Designing a minibinder against an IrrE N-terminal-like domain protein

A phenylalanine surrounded by charged side chains marks this site, on the last helix of an IrrE N-terminal-like domain-containing protein from unclassified Deltaproteobacteria.

Target sequence: MRMILPPLKERRLVDRYLASFFRDYRPSAFKKAISSLSRFYHLKMPKVEWFEYLDWGKTAGKTYENGQIYLVHPENWKRGRKYNSERSWINTAYHEIGHYVFWADAESKADKFAFRMVRGLNNHK

Starting minibinder, 90 residues: QSVLEMLDNAFEDMVEEKFDNPNFNAKDAKKYYKLMRKIVLNDKKLSFKQKIKILREIKKYHKLILKAKSSEFALLGLDFVEAVEKIIAQ

Predicted structure:
């Protein structure tokens, strides 16, 4: 099945909302990002739970078969991780959303989604 | 099409091929290296110094992609584009 993504304009908005949530912790910014993706893929809003850490600090997110997404909260990400950048957190969020959108256990498919979501974001045109 | 956009597109094509080919190796990557080198050398706006620096970044990120796990591809792609963009801005 071919992985279809939102157009660049929409992906820029999603990325900005995730960055805004990372910086300000405003729940509405995260909700706007996820809502945009859920609408594009015709999916119900996933339930997202926020954690201080997951799997002894070894992972930053998990997505379950029931559509529940667990993520390390940005506040805790900044405090407790060696590679604690905003970009790495956003990429983790895309990875977990990829599991949700494509109902895929395959890590490579979630990684491909994350990769494609960020392509062209640095293009000034 | 800007030089940055062309390099980003070529990098994307390389990574997509690696996603689809578990045996992707340096020989497979070489066509993308040649394409990116041609893009840089044919550009009329870049200085000689900028071209040399960008070619070094292209070589670096080809090596990184060959060694990387798929979980690292999104970050490496953004890091590549950022590195090239900084050189263009010089």
């Amino acid at each position: 099945m071919r992985m279809i993504l939102p157009p660049l304009k929409e992906r820029r908005l999603v990325d900005r909302y995730l960055a805004s949530f990372f910086r300000d912790y405003r729940p509405s910014a995260f909700k706007k990002a996820i809502s945009s993706l859920s609408r594009f893929y015709h999916l119900k809003m996933p339930k997202v739970e926020w954690f201080e850490y997951l799997d002894w600090g070894k992972t930053a997110g998990k997505t379950y078969e029931n559509g529940q997404i667990y993520l390390v909260h940005p506040e805790n990400w900044k405090r407790g991780r060696k590679y604690n950048s905003e970009r790495s957190w956003i990429n983790t969020a895309y990875h977990e959303i990829g599991h949700y959108v494509f109902w895929a256990d395959a890590e490579s498919k979630a990684d491909k989604f994350a990769f494609r979501m960020v392509r062209g974001l640095n293009n000034h045109k | 099409q800007s030089v940055l956009e062309m390099l980003d597109n070529a990098f994307e094509d390389m990574v997509e091929e690696k996603f689809d080919n578990p045996n992707f190796n340096a020989k497979d990557a070489k066509k993308y290296y040649k394409l990116m080198r041609k893009i840089v050398l044919n550009d009329k706006k870049l200085s000689f110094k900028q071209k040399i620096k960008i070619l070094r970044e292209i070589k670096k990120y080809h090596k990184l992609i060959l060694k990387a796990k798929s979980s690292e591809f999104a970050l490496l792609g953004l890091d590549f584009v950022e590195a090239v963009e900084k050189i263009i801005a010089q």

All structures and effects on binding described here were predicted by computer, and none was measured at the bench.

That phenylalanine, target F115, has D111, K112, R116 and R119 around it. The starting binder laid helix 1 along these residues, while helix 4 ran from target D111 past A114 and V118 to the tail at N122 and H124. Each variant was compared with its parent, the best design up to that point. Substitutions always refer to the binder.

1. E5L and F19Y changed opposite ends of helix 1, where E5 had rested against target N123 and F19 against target D111, K112 and F115. Predicted affinity fell sharply. No reliable binding arrangement emerged. The added hydroxyl may have fitted poorly at position 19, but its effect could not be separated from the leucine's.

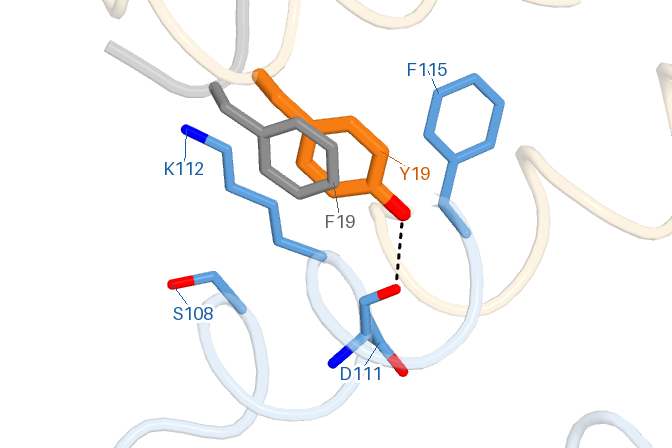
F19Y beside target D111, K112 and F115, with the old side chain gray, the new one orange and target residues blue. These views use one predicted model apiece and draw its polar contacts as dashes; the text goes by what most predictions agree on, which may be fewer bonds.

2. V15F and A74Y enlarged two small side chains: V15 had touched target F115, and A74 target A114 and F115. The variant ranked lower. F15 still met target F115, whereas Y74 lay against target N91, A114 and V118. Binder S70 gained contact with target S108, and binder E82 a salt bridge to target R87. The extra bulk probably disturbed the fit around the target's ring.

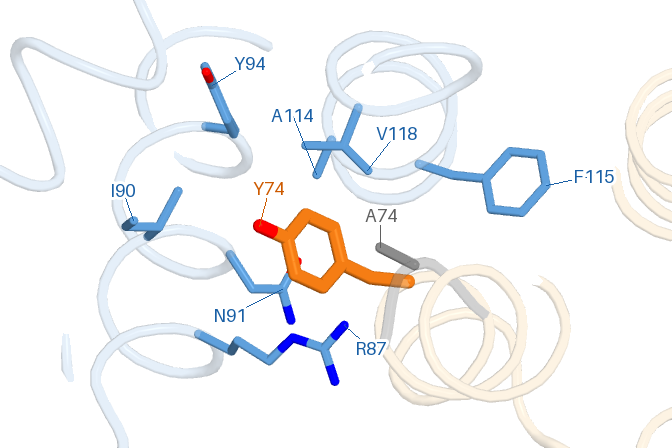
A74Y among target R87, N91, A114, F115 and V118.

3. E5T came with S70R. E5 had contacted target N123, and S70, on helix 4, had hydrogen-bonded to target D111. This was a far poorer predicted binder, and its placement was uncertain. Arginine can pair with aspartate, but it may have been too long for a spot where serine already reached.

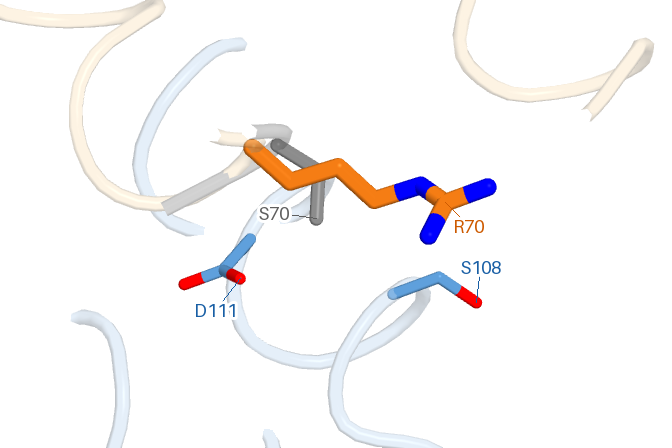
S70R near target S108 and D111.

4. F19M and S70P replaced the ring lying on target D111, K112 and F115 and the hydroxyl bonded to target D111. The pair ranked far lower, with no dependable complex to inspect. Methionine lacks a flat aromatic face and proline cannot donate a hydrogen bond, so either could have loosened this end of the interface.

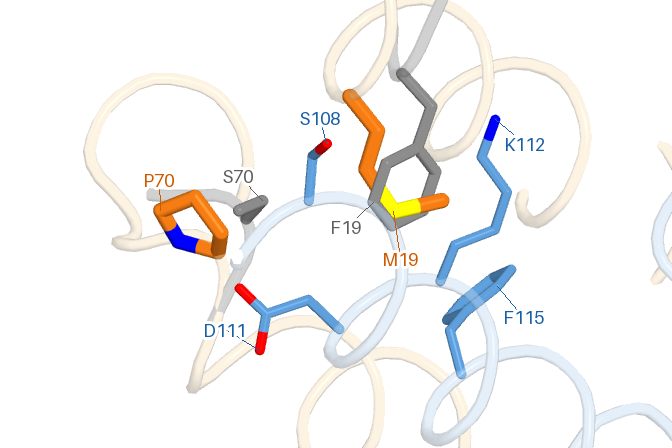
F19M and S70P with target S108, D111, K112 and F115.

5. V15T and V81L altered the valines touching target F115 and N122, respectively. Predicted affinity dropped steeply, and the binder found no convincing position. Threonine has roughly valine's shape, so polarity beside the target's ring is a plausible cause, although the longer leucine may also have interfered.

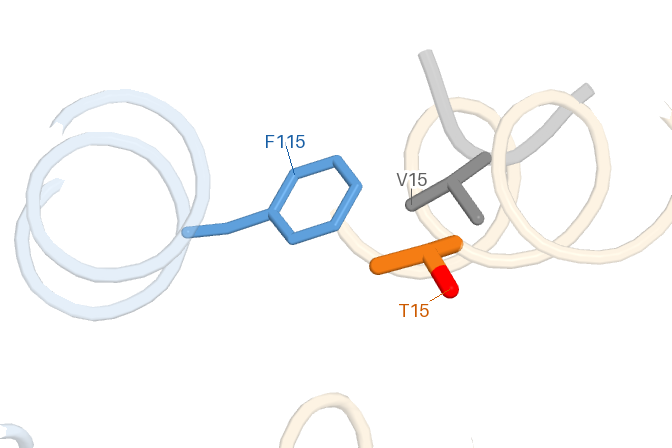
V15T next to target F115.

6. Q1M and F73Y involved peripheral residues: Q1 had no lasting target contact, and F73 only grazed target F115. The result was a poorer predicted binder. M1 and Y73 behaved like the residues they replaced, so the contacts did not explain the loss.

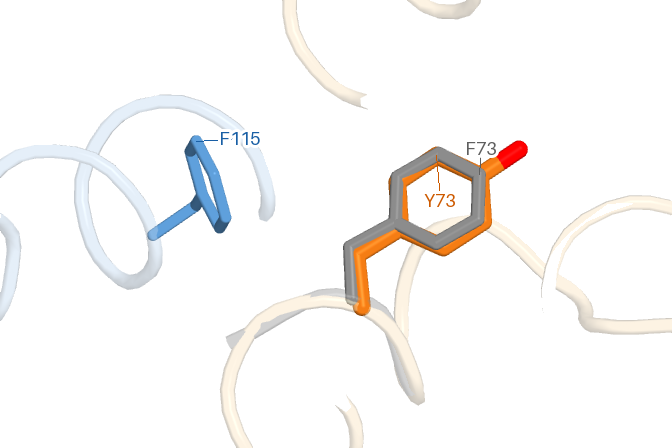
F73Y and target F115.

7. F19Y was paired with L78M. F19 had covered target D111, K112 and F115, while L78 had sat against target R87 and V118. The variant ranked much lower and gave no trustworthy complex. A second loss with Y19 added to the suspicion against its hydroxyl, though flexible methionine might also have packed less well than leucine.

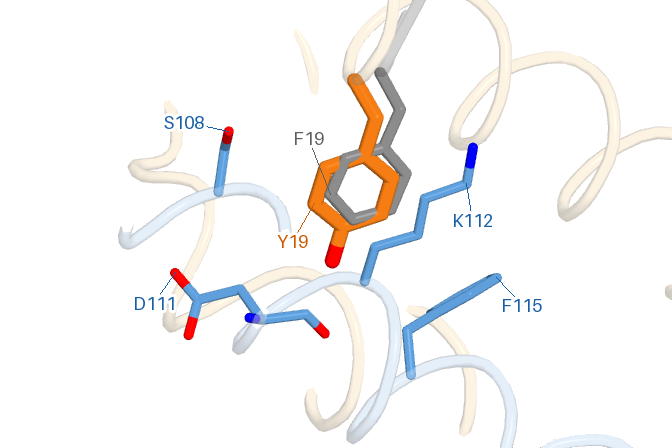
F19Y with target S108, D111, K112 and F115.

8. D20Q and S70E changed the salt-bridge partner of target K112 and a hydrogen-bond partner of target D111. There was a large fall in predicted affinity, and the binding geometry was left unresolved. Removing a negative charge near the lysine and adding one beside the aspartate could both have been costly.

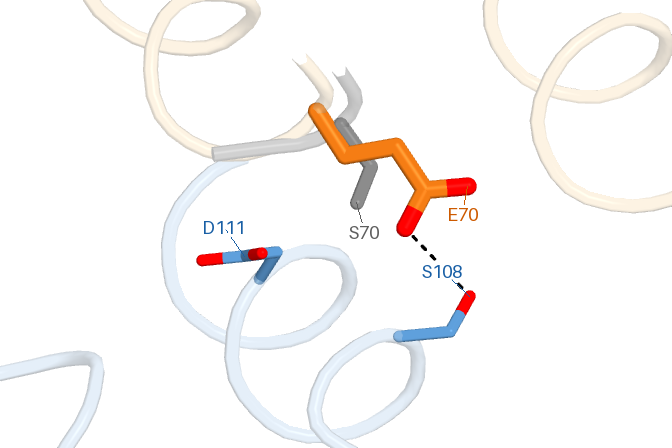
S70E beside target S108 and D111.

9. V15D and F19W both replaced neighbors of target F115, with F19 also reaching target D111 and K112. This variant was a much poorer predicted binder and could not be placed with confidence. Burying a carboxylate against a phenyl ring is generally unfavorable, and tryptophan may have needed more room than was available.

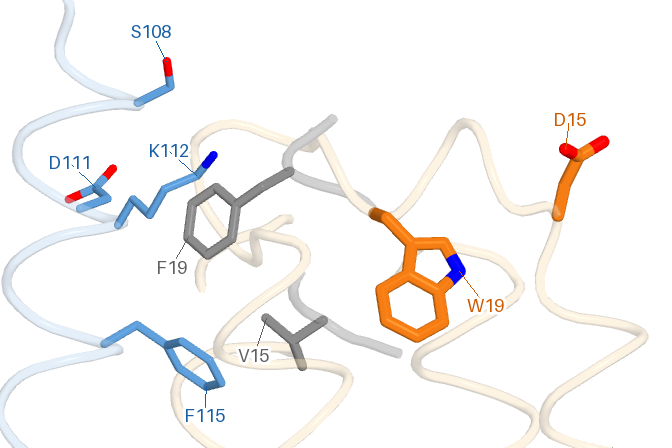
F19W and V15D, laid onto the parent's pose, with target D111, K112 and F115.

10. F19S and E82S put serines where F19 had met target D111, K112 and F115 and where E82 had brushed target N122. The design ranked far below its parent, with no credible bound arrangement. Losing the aromatic surface seemed the likelier cause, given how little E82 had touched.

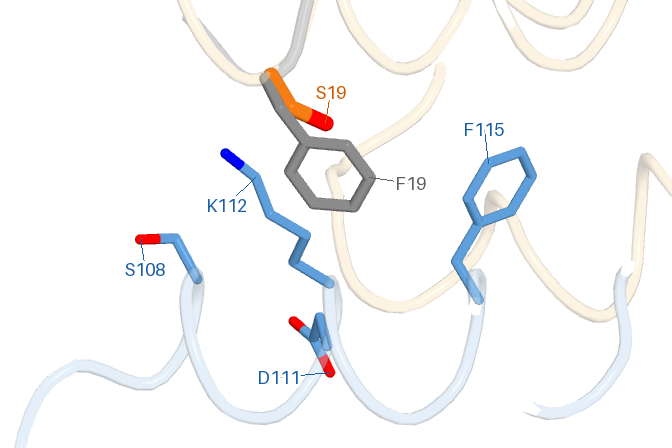
F19S, superimposed on the parent's pose, near target D111, K112 and F115.

11. S2T accompanied F73Y. S2 had made no consistent target contact, and F73 had lain at the fringe of target F115. Predicted affinity rose, and both substitutions were carried forward. Neither new residue gained a contact, and binder E85 lost its hydrogen bond to target H124, leaving the gain unexplained. Since F73Y also appeared in variant 6, it could not simply be credited.

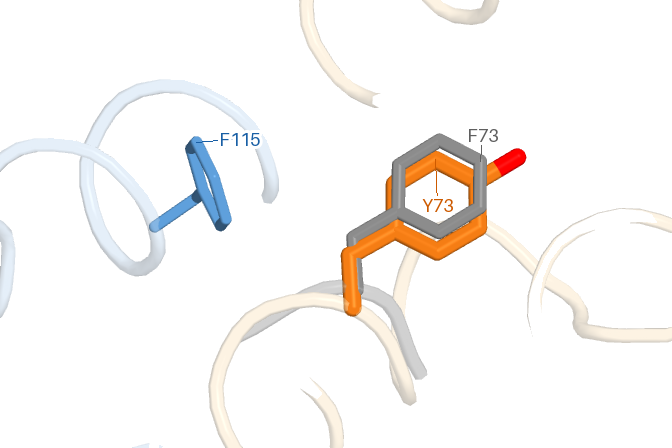
F73Y alongside target F115.

12. E12D shortened an acid that had touched target F115 and formed a salt bridge with target R119, while G77S added a side chain where there had been no stable contact. This was a better predicted binder and became the parent. D12 kept those interactions, and S77 reached target F115. Binder D13 and E16 gained salt bridges to target R119, and E16 also met target F115. The shorter acid may have let its neighbors gather around the arginine, while serine may have filled a small gap.

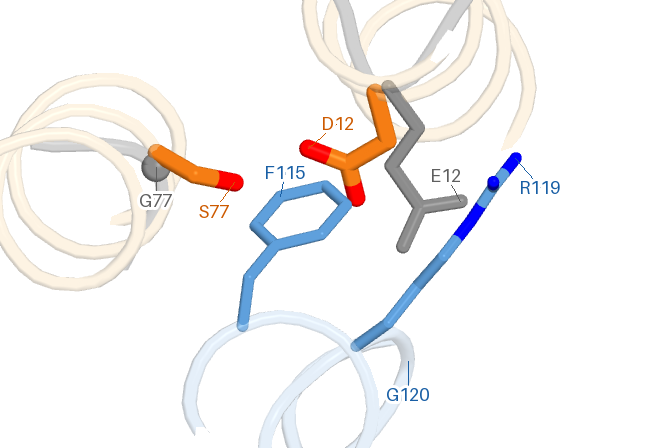
E12D and G77S with target F115, R119 and G120.

13. D12K reversed a charge paired with target R119, and S70T added a methyl to the serine bonded to target D111. The variant ranked lower. K12 still lay against target F115 and R119, but without the salt bridge. T70 kept the hydrogen bond and also touched target S108, which made the charge reversal the more likely cause.

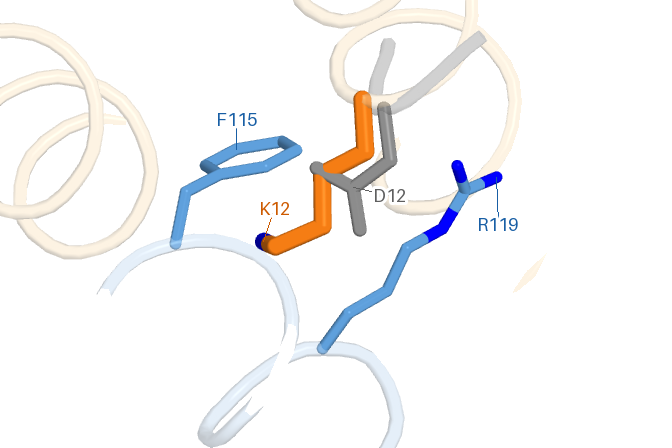
D12K beside target F115 and R119.

14. D28S and E85N removed two acids. D28, on helix 2, had no regular target contact, and E85 now only skimmed target K125. Predicted affinity went up, and both substitutions joined the parent. Neither S28 nor N85 engaged the target consistently, so the interface offered no clear reason.

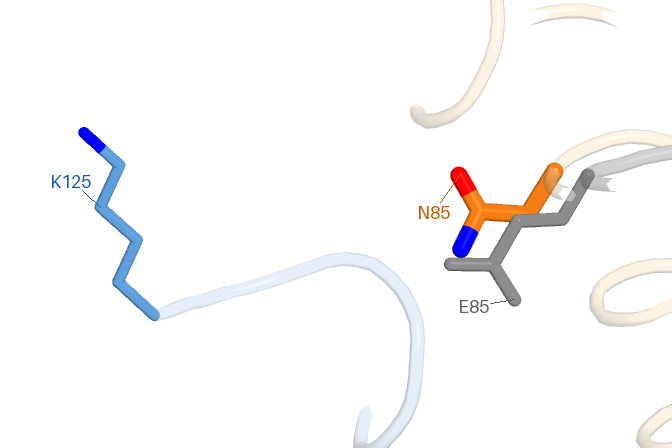
E85N and target K125.

15. Y73S trimmed the ring at the edge of target F115, and L78E put a charge in place of the leucine against target R87 and V118. The outcome was a far poorer predicted binder. S73 made no lasting contact, and E78 touched target R87 without a salt bridge and lost V118. Binder S77 came away from target F115 and binder D8 from target N123, although binder E16 gained packing against target R116. Losing hydrophobic support on helix 4 may have shifted both helices.

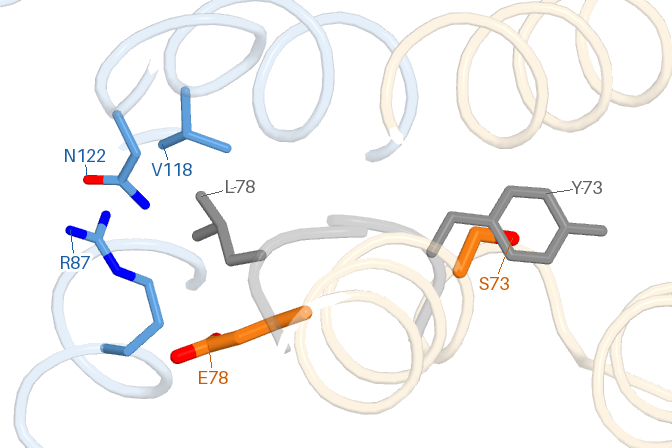
L78E and Y73S with target R87, V118 and N122.

16. E5Q neutralized the residue against target N123, and E57L changed a helix 3 position with no persistent target contact. Predicted affinity was about the same, so the parent stayed. Q5 hydrogen-bonded to target H124 and the backbone of target N123, while binder L75 lost a contact with target R87. Bonds to a probably flexible tail may have been worth little, or been offset by that loss.

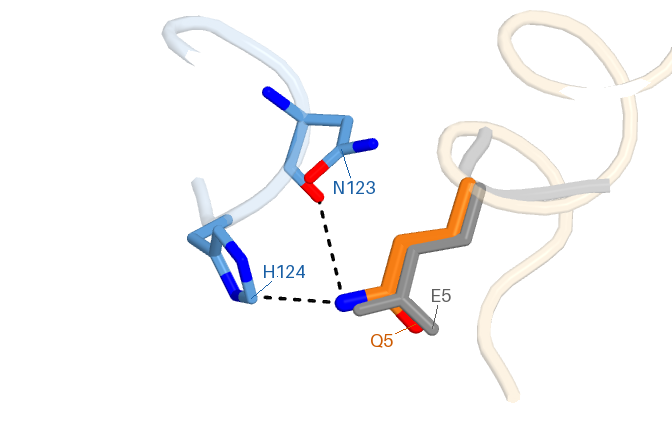
E5Q near target N123 and H124.

17. E5Q was combined with the reversion D12E. E5 had touched target N123, and D12 target F115 and R119. This variant ranked below the parent. Q5 only brushed target N123 and K125, while E12 retained the packing and the salt bridge to target R119. Comparison with variant 16 suggested a preference for the shorter acid, though the contacts at position 12 did not show why.

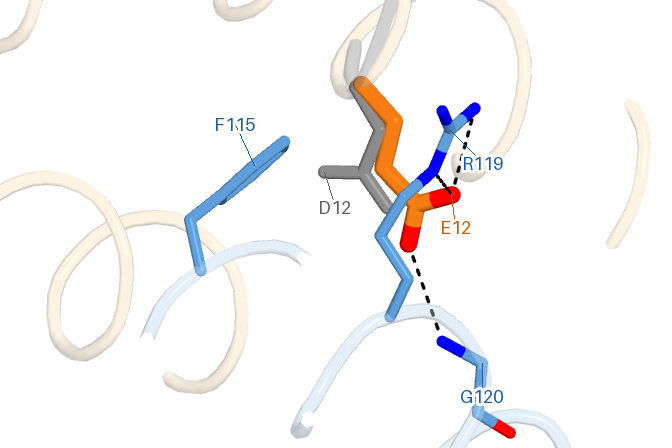
D12E with target F115, R119 and G120.

18. L4T and E5Q changed adjacent residues: L4 had lightly touched target N122 and N123, and E5 had leaned on target N123. The ranking was essentially unchanged, and neither was kept. T4 grazed target N123, Q5 rested against it, and binder L78 gained a backbone hydrogen bond to target N122. This end of helix 1 appeared to tolerate modest polar changes.

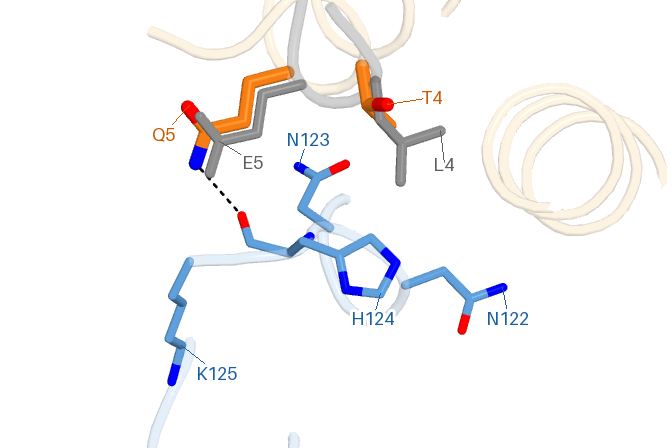
E5Q and L4T beside target N122, N123, H124 and K125.

19. E16Y and F19Y placed tyrosines on successive turns of helix 1. E16 had touched target F115 and bridged target R116 and R119, and F19 had contacted target D111, K112 and F115. Predicted affinity fell a long way, and no reliable complex was obtained. Losing the acid between the arginines probably hurt, but every variant containing Y19 had fared this badly.

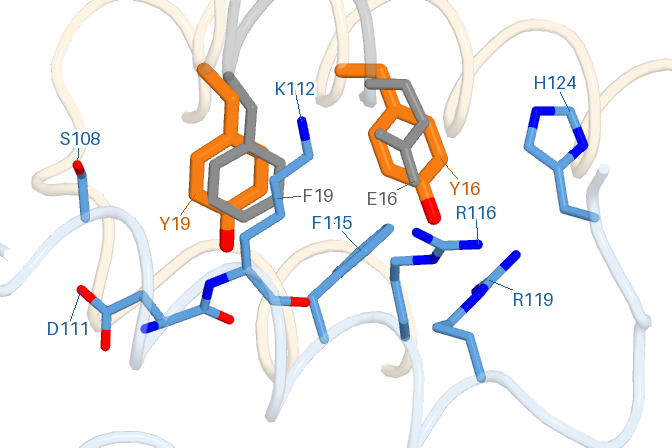
E16Y and F19Y among target D111, K112, F115, R116 and R119.

The best design was variant 14, carrying S2T, E12D, D28S, F73Y, G77S and E85N. It ranked far higher than the start, and its interface was predicted with confidence.

Final sequence: QTVLEMLDNAFDDMVEEKFDNPNFNAKSAKKYYKLMRKIVLNDKKLSFKQKIKILREIKKYHKLILKAKSSEYALLSLDFVEAVNKIIAQ

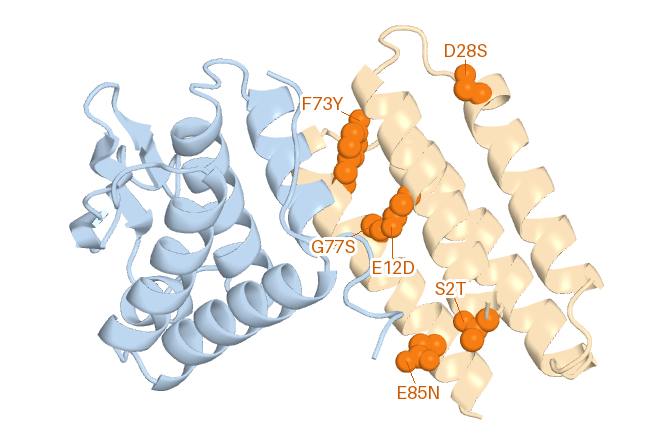
The whole final complex, with the target pale blue, the binder pale orange and side chains that differ from the start as orange spheres.

The predictions favored a binder that enclosed target F115 between two helices, with phenylalanine at binder position 19, a compact nonpolar residue at 15, and small side chains such as alanine at 74 and serine at 77. Further along helix 4, binder L75 lay against target R87 and S88, L78 against target R87 and V118, and V81 against target N122.

Around that core, they favored acids on helix 1: D12, D13 and E16 for target R119, E16 also for target R116, and D20 for target K112. Target D111 was suited by a small hydrogen-bond donor, binder S70, backed by a backbone hydrogen bond from binder S71. Extra hydrogen bonds to the target's tail brought no evident predicted gain.

The substitutions to avoid, on these predictions, were replacements of F19, polarity or bulk at 15, a large ring at 74, charge or proline at 70, an acid at 78, and loss of the negative charges at 12, 16 or 20. All were tested in pairs, so each preference remains an inference, best supported at position 19, where every variant that replaced the phenylalanine ranked far lower.